# Fitting a minibinder to a nucleotidyl transferase domain

The surface this binder covers joins exposed hydrophobic side chains on the target's helices, a serine-rich loop and strands bearing aspartates. The target is a polymerase nucleotidyl transferase domain-containing protein from an unclassified Candidatus Omnitrophota organism, possibly just one domain of it. All structures and binding effects here are computed predictions, not measurements.

Target sequence: MAERRIEEAVNLIKGFLERRQIKVERVVIFGSYAKGNYTKDSDIDVGIVSESFEDKDIFQKAEMLKGLNWLLVERVNLPFDIVPISLEEWRQSSSLIVEFIKEGEVLSL

Starting binder: SKWKELLEELKRSIKRMKKRFPDEDDLDELIREIEELVKESEDSPNYKNKAYAIFKRYRRLARYIASQ

In silico complex, binder last:
Amino acid sequence: MAERRIEEAVNLIKGFLERRQIKVERVVIFGSYAKGNYTKDSDIDVGIVSESFEDKDIFQKAEMLKGLNWLLVERVNLPFDIVPISLEEWRQSSSLIVEFIKEGEVLSL
Amino acid sequence: SKWKELLEELKRSIKRMKKRFPDEDDLDELIREIEELVKESEDSPNYKNKAYAIFKRYRRLARYIASQ
């Protein structure tokens, strides 16, 4: 049940970003959901890797994703925490979030 | 160590945000939490989870600031 809604959510995320001409290199599920120990009160952590996030600060990334959380709540009613990650950041393992993701268990979609 | 370097990079980012929003006391709290975490052993079973929790709170705070 939740797995199908997560697959639907990933497709919605990709469609949302495509319409805004944000190229998606990778979508990763991480954190407690990926480890299989989430609860019904846990957010589902989703990393989005894109070259479009290069040289963007935290506010610019938030603006690029504006409306996405509303779409996901409305369409799949799941609590996502969406983390934008630049492609350089991902490849270099040059940030705390990327190291956290790569050292843990992930579900790549 | 790598994790301590990553925490220092996060602290630098938060300090840059504090310069832009000097009245935001929650940013000082995040900086203090990083400084305390760096003193812990990286082998602590909750070290990485504590680091991620700080990162999540920073992102949440930044979104709040942006919405004002």
């Amino acid at each position: 049940m939740a797995e199908r809604r997560i697959e639907e959510a990933v497709n919605l995320i990709k469609g949302f970003l495509e319409r805004r001409q944000i190229k998606v290199e990778r979508v990763v599920i991480f954190g407690s959901y990926a480890k299989g120990n989430y609860t019904k009160d846990s957010d589902i952590d989703v990393g989005i890797v894109s070259e479009s996030f290069e040289d963007k600060d935290i506010f610019q990334k938030a603006e690029m994703l504006k409306g996405l959380n509303w779409l996901l709540v409305e369409r799949v009613n799941l609590p996502f925490d969406i983390v934008p990650i630049s492609l350089e950041e991902w490849r270099q393992s040059s940030s705390l979030i990327v190291e956290f993701i790569k050292e843990g268990e992930v579900l790549s979609l | 160590s790598k994790w301590k370097e990553l925490l220092e990079e996060l602290k630098r980012s938060i300090k840059r945000m504090k310069k832009r929003f000097p009245d935001e006391d929650d940013l000082d709290e995040l900086i203090r939490e990083i400084e305390e975490l760096v003193k812990e052993s990286e082998d602590s079973p909750n070290y990485k989870n504590k680091a991620y929790a700080i990162f999540k709170r920073y992102r949440r705070l930044a979104r709040y600031i942006a919405s004002q």

The 68-residue minibinder meets the target mainly through its first and third helices. Each round mutates the working design, the best so far, and is judged against it.

## 1. L6Y, K56E and R59E

Is any binding benefit predicted from L6Y, K56E and R59E? None; they are a severe liability. The variant cannot be placed reliably on the target, so its contacts are unknown. Beforehand, binder L6 rests on target S95, L96 and E99, while binder R59 forms a salt bridge with target D81 and binder K56 lies nearby. The new glutamates may be repelled by that aspartate, though the tyrosine could also be responsible.

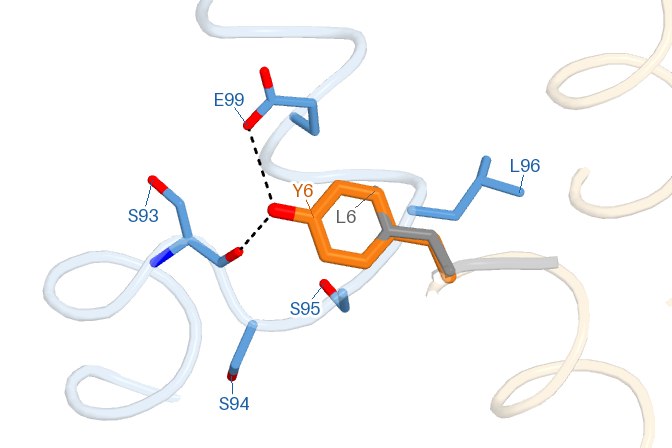
L6Y beside target S93 to L96 and E99, with the old side chain gray, the new one orange and target residues blue. These views use one predicted model apiece and draw its polar contacts as dashes; the text follows the consensus of the predictions, so the two can differ.

## 2. L7M, K48R and Y58N

What do L7M, K48R and Y58N mean for binding? A large predicted reduction, again with no dependable model of the complex. In the working design, binder L7 touches target L96, binder K48 meets target F100 and E103, and binder Y58 lies against target I58. Arginine preserves the charge, whereas asparagine gives up an aromatic face, but no single mutation can be blamed.

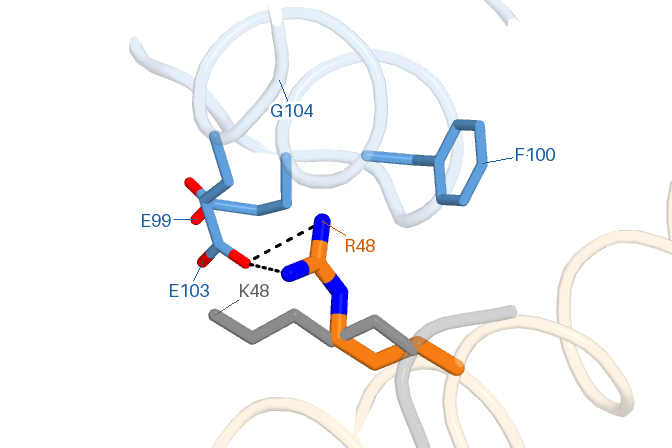
K48R with target E99, F100, E103 and G104.

## 3. N49T, F55I and A62E

Do N49T, F55I and A62E improve the fit? No, predicted binding worsens. Binder residue 55, on helix 3, keeps target I97 but trades V83 for L96, perhaps because isoleucine lacks the ring's reach. Binder E62 sets a charge against hydrophobic target I58, and binder T49 holds no lasting contact. Binder M17 also slips from target F59 to I58.

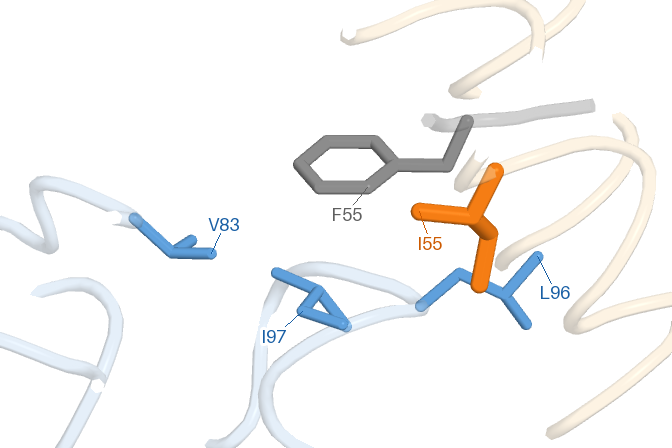
F55I with target V83, L96 and I97.

## 4. E9K, Y52V and R63Q

Is binding predicted to be worse or better with E9K, Y52V and R63Q? Better, and all three are carried forward. On helix 1, binder K9 gains a hydrogen bond to the backbone of target S94, which a lysine can donate and a glutamate cannot. Binder V52 gives up the tyrosine's contacts with target F30, D45 and I97, keeping F100 and adding L96. Binder residue 63 stays marginal. The new bond or the compact valine could explain the gain.

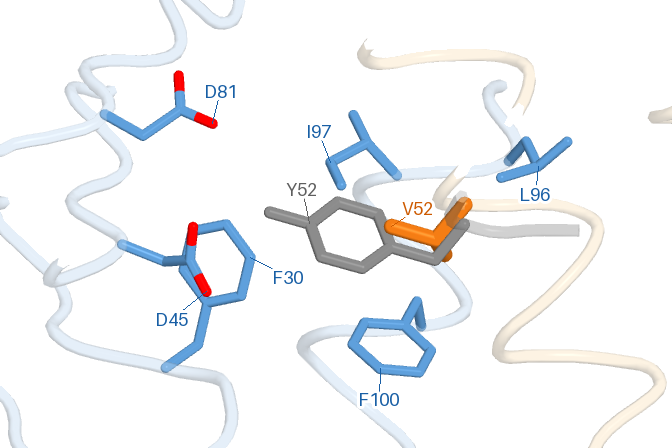
Y52V with target F30, D45, D81, L96, I97 and F100.

## 5. W3Y, F21V and A62V

Do W3Y, F21V and A62V bring any benefit? No, they are a predicted liability. Binder Y3 retains much of the tryptophan's footprint, but meets target F100 through a backbone hydrogen bond in place of packing. In the binder's loop, V21 loses the phenylalanine's contact with target F59, although binder V62 now reaches that residue as well as I58. Reduced aromatic contact is a plausible cost.

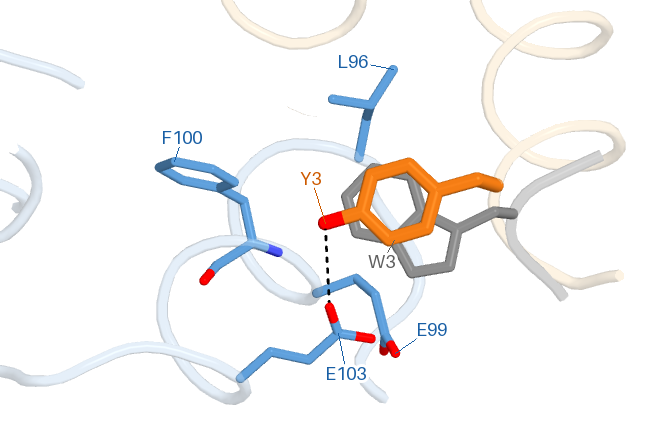
W3Y with target L96, E99, F100 and E103.

## 6. Y58F

What is the consequence of Y58F? Predicted binding is essentially unaltered, and the working design keeps its tyrosine. Either ring lies against target I58, which suggests that the hydroxyl contributes little here.

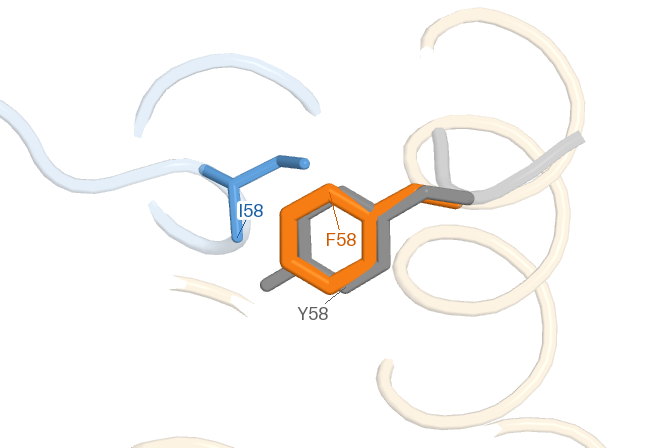
Binder mutation Y58F beside target I58.

## 7. L6E

Does L6E make the surfaces more complementary? No, predicted binding worsens sharply. Binder E6 still touches target S95 and L96 but loses E99, and binder K2 and K9 lose their hydrogen bonds to the backbone of target S93 and S94. This mutation stands alone, so the cost is its own. An acid probably sits poorly between a leucine and another acid, unsettling helix 1 along the serine loop.

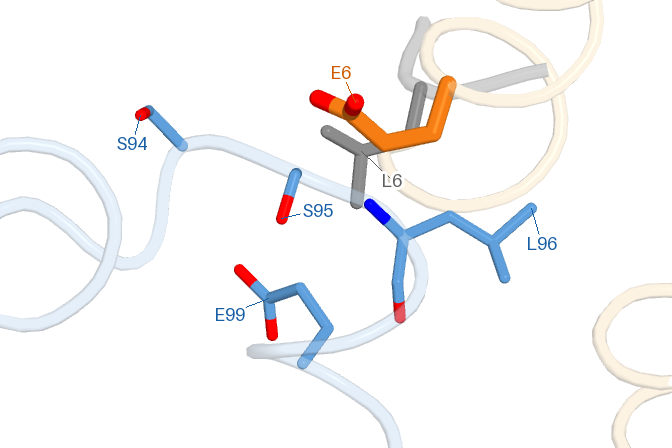
L6E with target S94, S95, L96 and E99.

## 8. R59Q

Does R59Q leave binding worse or better? Better, by prediction, and it joins the working design. Binder Q59 keeps the arginine's contact with target I58 and its hydrogen bond to the backbone of target I82, while giving up the salt bridge to D81. Lost contacts do not explain a gain, but a smaller, neutral donor may be easier to accommodate beside a hydrophobic residue.

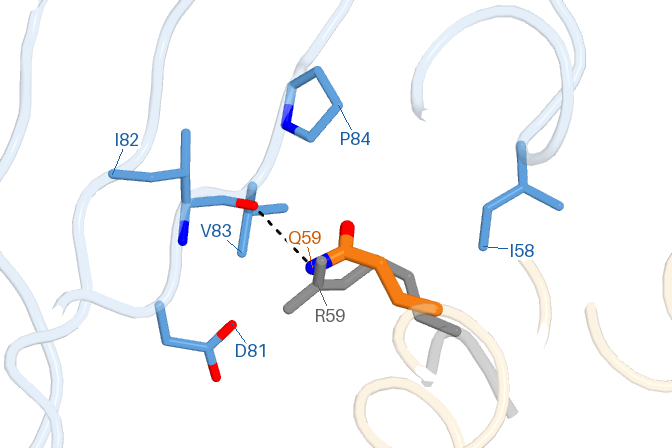
R59Q with target I58 and D81 to P84.

## 9. K48F, A51G and R60Q

Is anything gained from K48F, A51G and R60Q? No, modelled binding suffers. Binder F48 meets target F100 but forfeits the salt bridge to E103, and binder W3 also lets go of E103. Binder G51, lacking alanine's methyl group, only grazes target L96 and may loosen the helix. Binder Q60 loses an already faint contact with target D81.

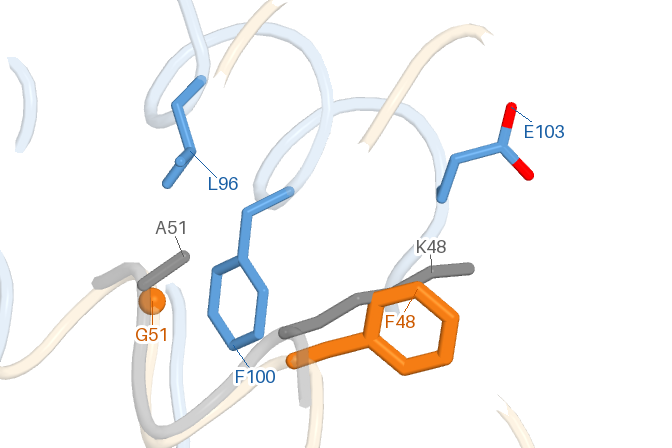
K48F and A51G with target L96, F100 and E103.

## 10. M17L, N49F and V52A

How do M17L, N49F and V52A affect binding? They are predicted to reduce it. Binder L17 still meets target F59, binder A52 still meets target F100, and binder F49 merely brushes that ring. Elsewhere, binder R20 loses a salt bridge to target D57, and binder R60 replaces K56 at target D81. Alanine may fill its space less well, but the contacts offer no clear explanation.

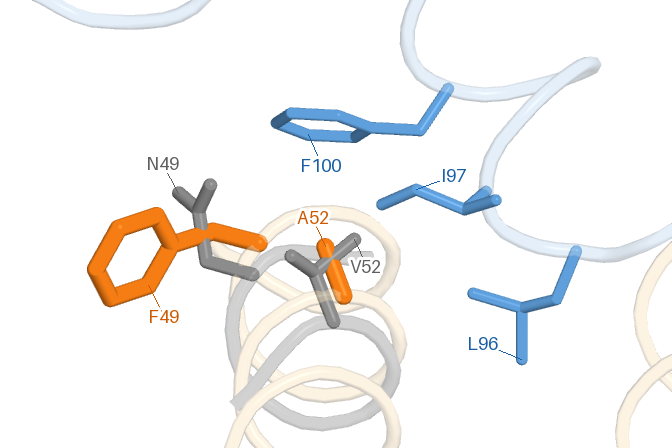
V52A and N49F with target L96, I97 and F100.

## 11. L6D, L7V and A66D

Do L6D, L7V and A66D give a closer match to the target? No, computed binding worsens. Binder D6 lies close to target E99, and binder D66, near the end of helix 3, lies close to target E63. Both pairings bring negative charges together and are likely to repel. The shorter binder V7 also loses its hold on target L96.

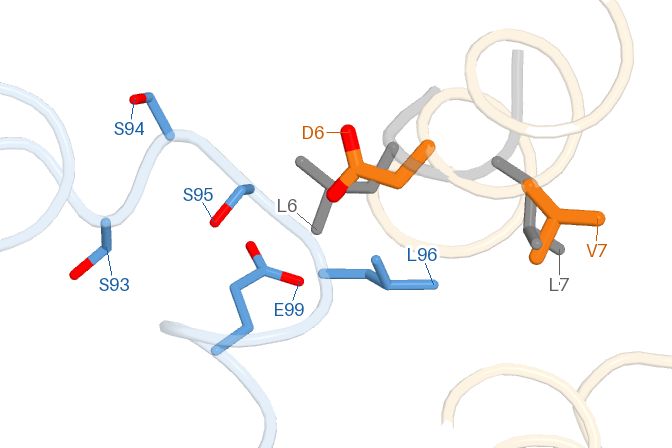
L6D and L7V with target S93 to L96 and E99.

## 12. L6Y, I65F and A66M

Should we expect worse or better binding with L6Y, I65F and A66M? Much worse, the prediction says. Binder Y6 keeps the leucine's partners and adds hydrogen bonds to target E99 and the S93 backbone, but binder K2 loses its own bond to S93 and binder W3 loses target E103. Binder F65 and M66 keep their predecessors' contacts around target F59. All three side chains grow, so crowding may outweigh the new bonds.

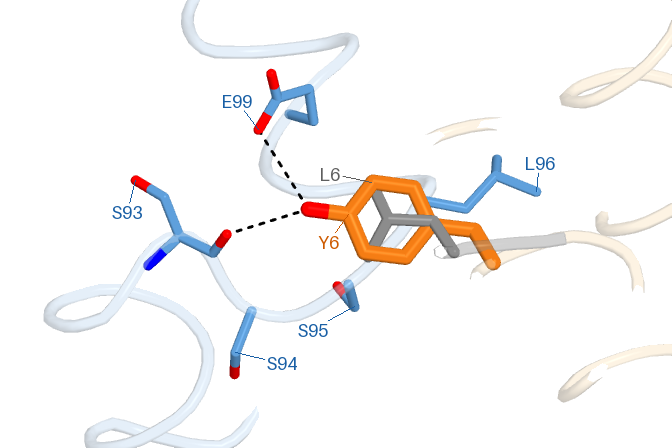
L6Y with target S93 to L96 and E99.

## 13. A51L

Does A51L offer any advantage? None; it is a serious predicted liability. Binder L51 touches target L96, as alanine does, but binder W3 loses target L96 and F100, and binder K2 loses its bond to target S93. The larger side chain on helix 3 seems to displace helix 1 from the patch they share.

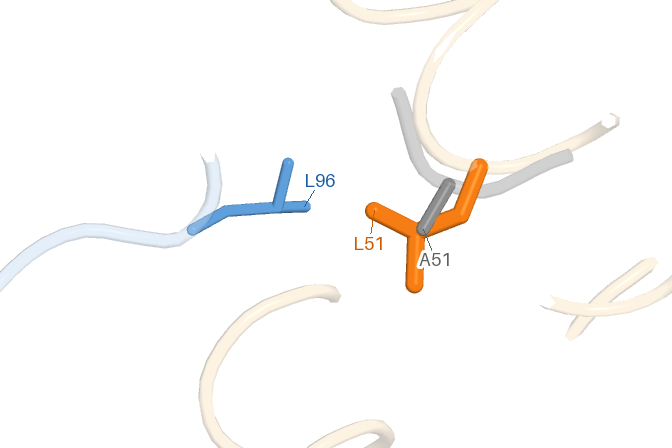
A51L beside target L96.

## 14. K9H, Q59Y and Q63N

What follows from K9H, Q59Y and Q63N? A steep fall in predicted binding. Binder H9 loses the hydrogen bond to the backbone of target S94. Binder Y59 spreads across target I58, A62 and P84 but drops the bond to the I82 backbone, while binder N63 remains peripheral. The extra hydrophobic contact apparently cannot make up for those backbone bonds.

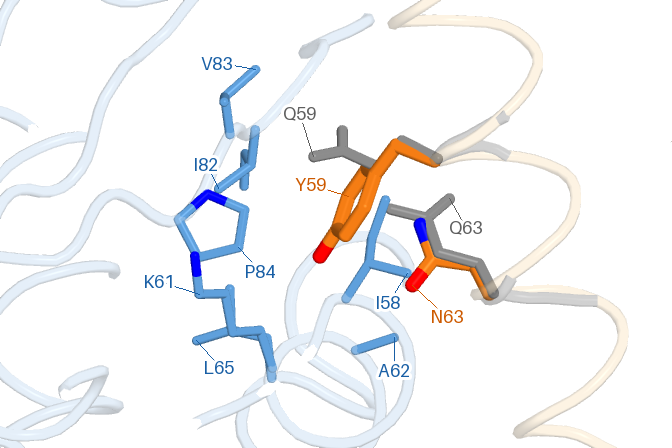
Q59Y and Q63N with target I58, K61, A62, L65 and I82 to P84.

## 15. L7M, K56V and A62Q

Do L7M, K56V and A62Q improve complementarity? No, predicted binding is far worse, and no trustworthy placement emerges. In the working design, binder K56 forms salt bridges with target D45 and D81, which valine cannot do. Binder L7 and A62 lie against target L96 and I58 respectively, where longer side chains may not fit. L7M also appears in round 2, but is never tested alone.

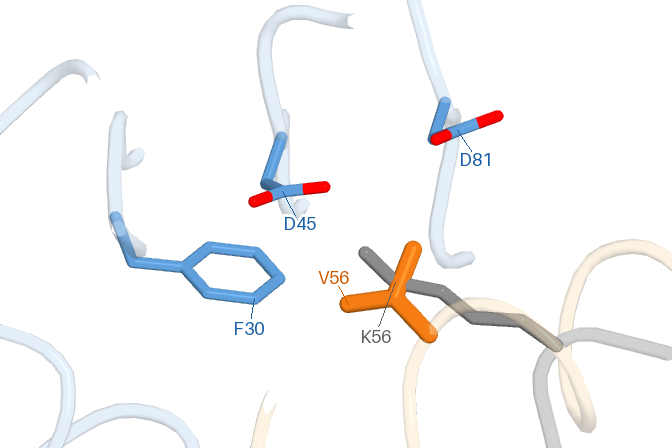
K56V with target F30, D45 and D81.

## 16. F55M, Y58F and Q63R

Is binding worse or better with F55M, Y58F and Q63R? Far worse, as modelled. Binder M55 keeps target I97 but loses V83, binder F58 stays on target I58, and binder R63 settles against target A62. Y58F alone is about neutral, so suspicion falls on the other mutations. Isoleucine at position 55 also loses target V83, hinting that the phenylalanine ring is needed to span this site.

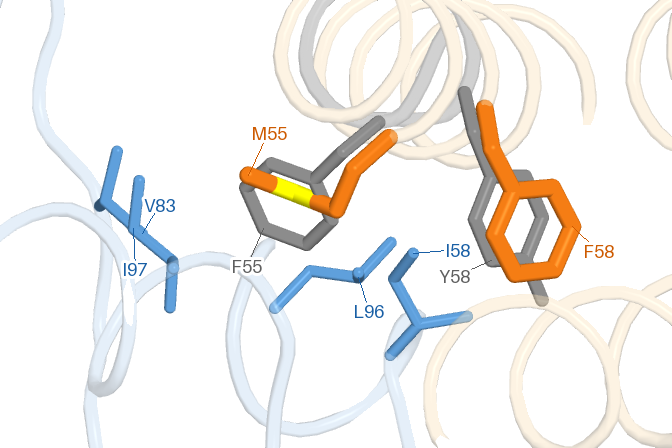
F55M and Y58F with target I58, V83, L96 and I97.

## 17. K2R, Q59N and I65L

Is there any benefit from K2R, Q59N and I65L? Yes, a predicted one, and all three are kept. Binder R2 holds the backbone bond to target S93 but releases E99. Binder N59 preserves the glutamine's contacts with target I58 and I82, and binder L65 stays on target F59. Binder Q63 now also bonds to the I82 backbone, perhaps given room by the shorter asparagine. Binder R20 gains target F59, and binder R60 takes over target D81 from K56. The credit cannot be assigned to one mutation.

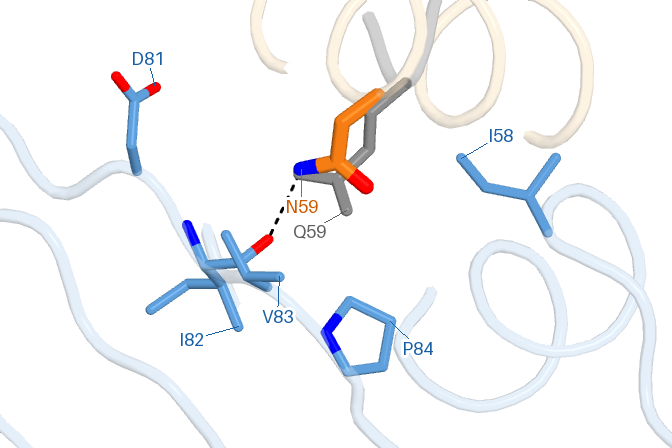
Q59N with target I58 and D81 to P84.

## The resulting design

The best design overall carries K2R, E9K, Y52V, R59N, R63Q and I65L. It is predicted to bind far better than the starting binder, with a confidently modelled interface.

Final binder: SRWKELLEKLKRSIKRMKKRFPDEDDLDELIREIEELVKESEDSPNYKNKAVAIFKRYNRLAQYLASQ

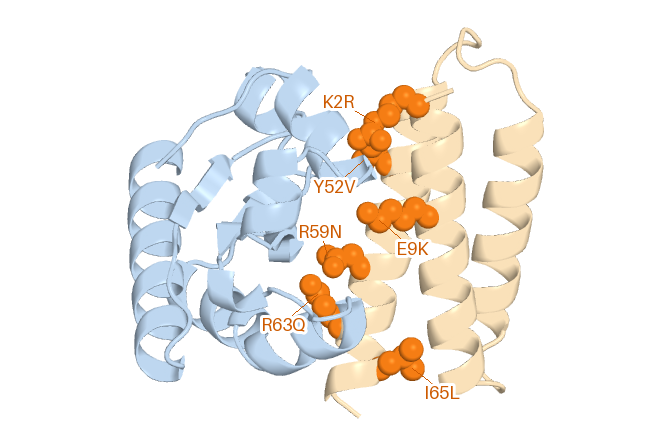
The final complex, with the target pale blue, the binder pale orange and side chains that differ from the start as orange spheres.

## What this target wants from a binder

The predictions favor close-fitting cover for two hydrophobic patches. Around target L96, I97 and F100, that means tryptophan at binder position 3, leucines at 6 and 7, alanine at 51, valine at 52 and a phenylalanine at 55 that also reaches target V83. Around target I58 and F59, it means an aromatic ring at binder position 58, with M17, F21, A62, L65 and A66 alongside.

They also favor hydrogen-bond donors for the target's exposed backbone: binder R2 and K9 at the serine loop, and neutral amides at binder positions 59 and 63 beside target I82. Binder K48, K56 and R60 complement target E103, D45 and D81, although position 59 fares better without its salt bridge.

The clearest things to avoid, each tested alone, are glutamate at binder position 6 and the bulk of leucine at 51. Combined mutations also argue, less directly, against acids facing the target's acids, against losing the aromatic rings at binder positions 21 and 55, and against trading backbone hydrogen bonds for extra bulk.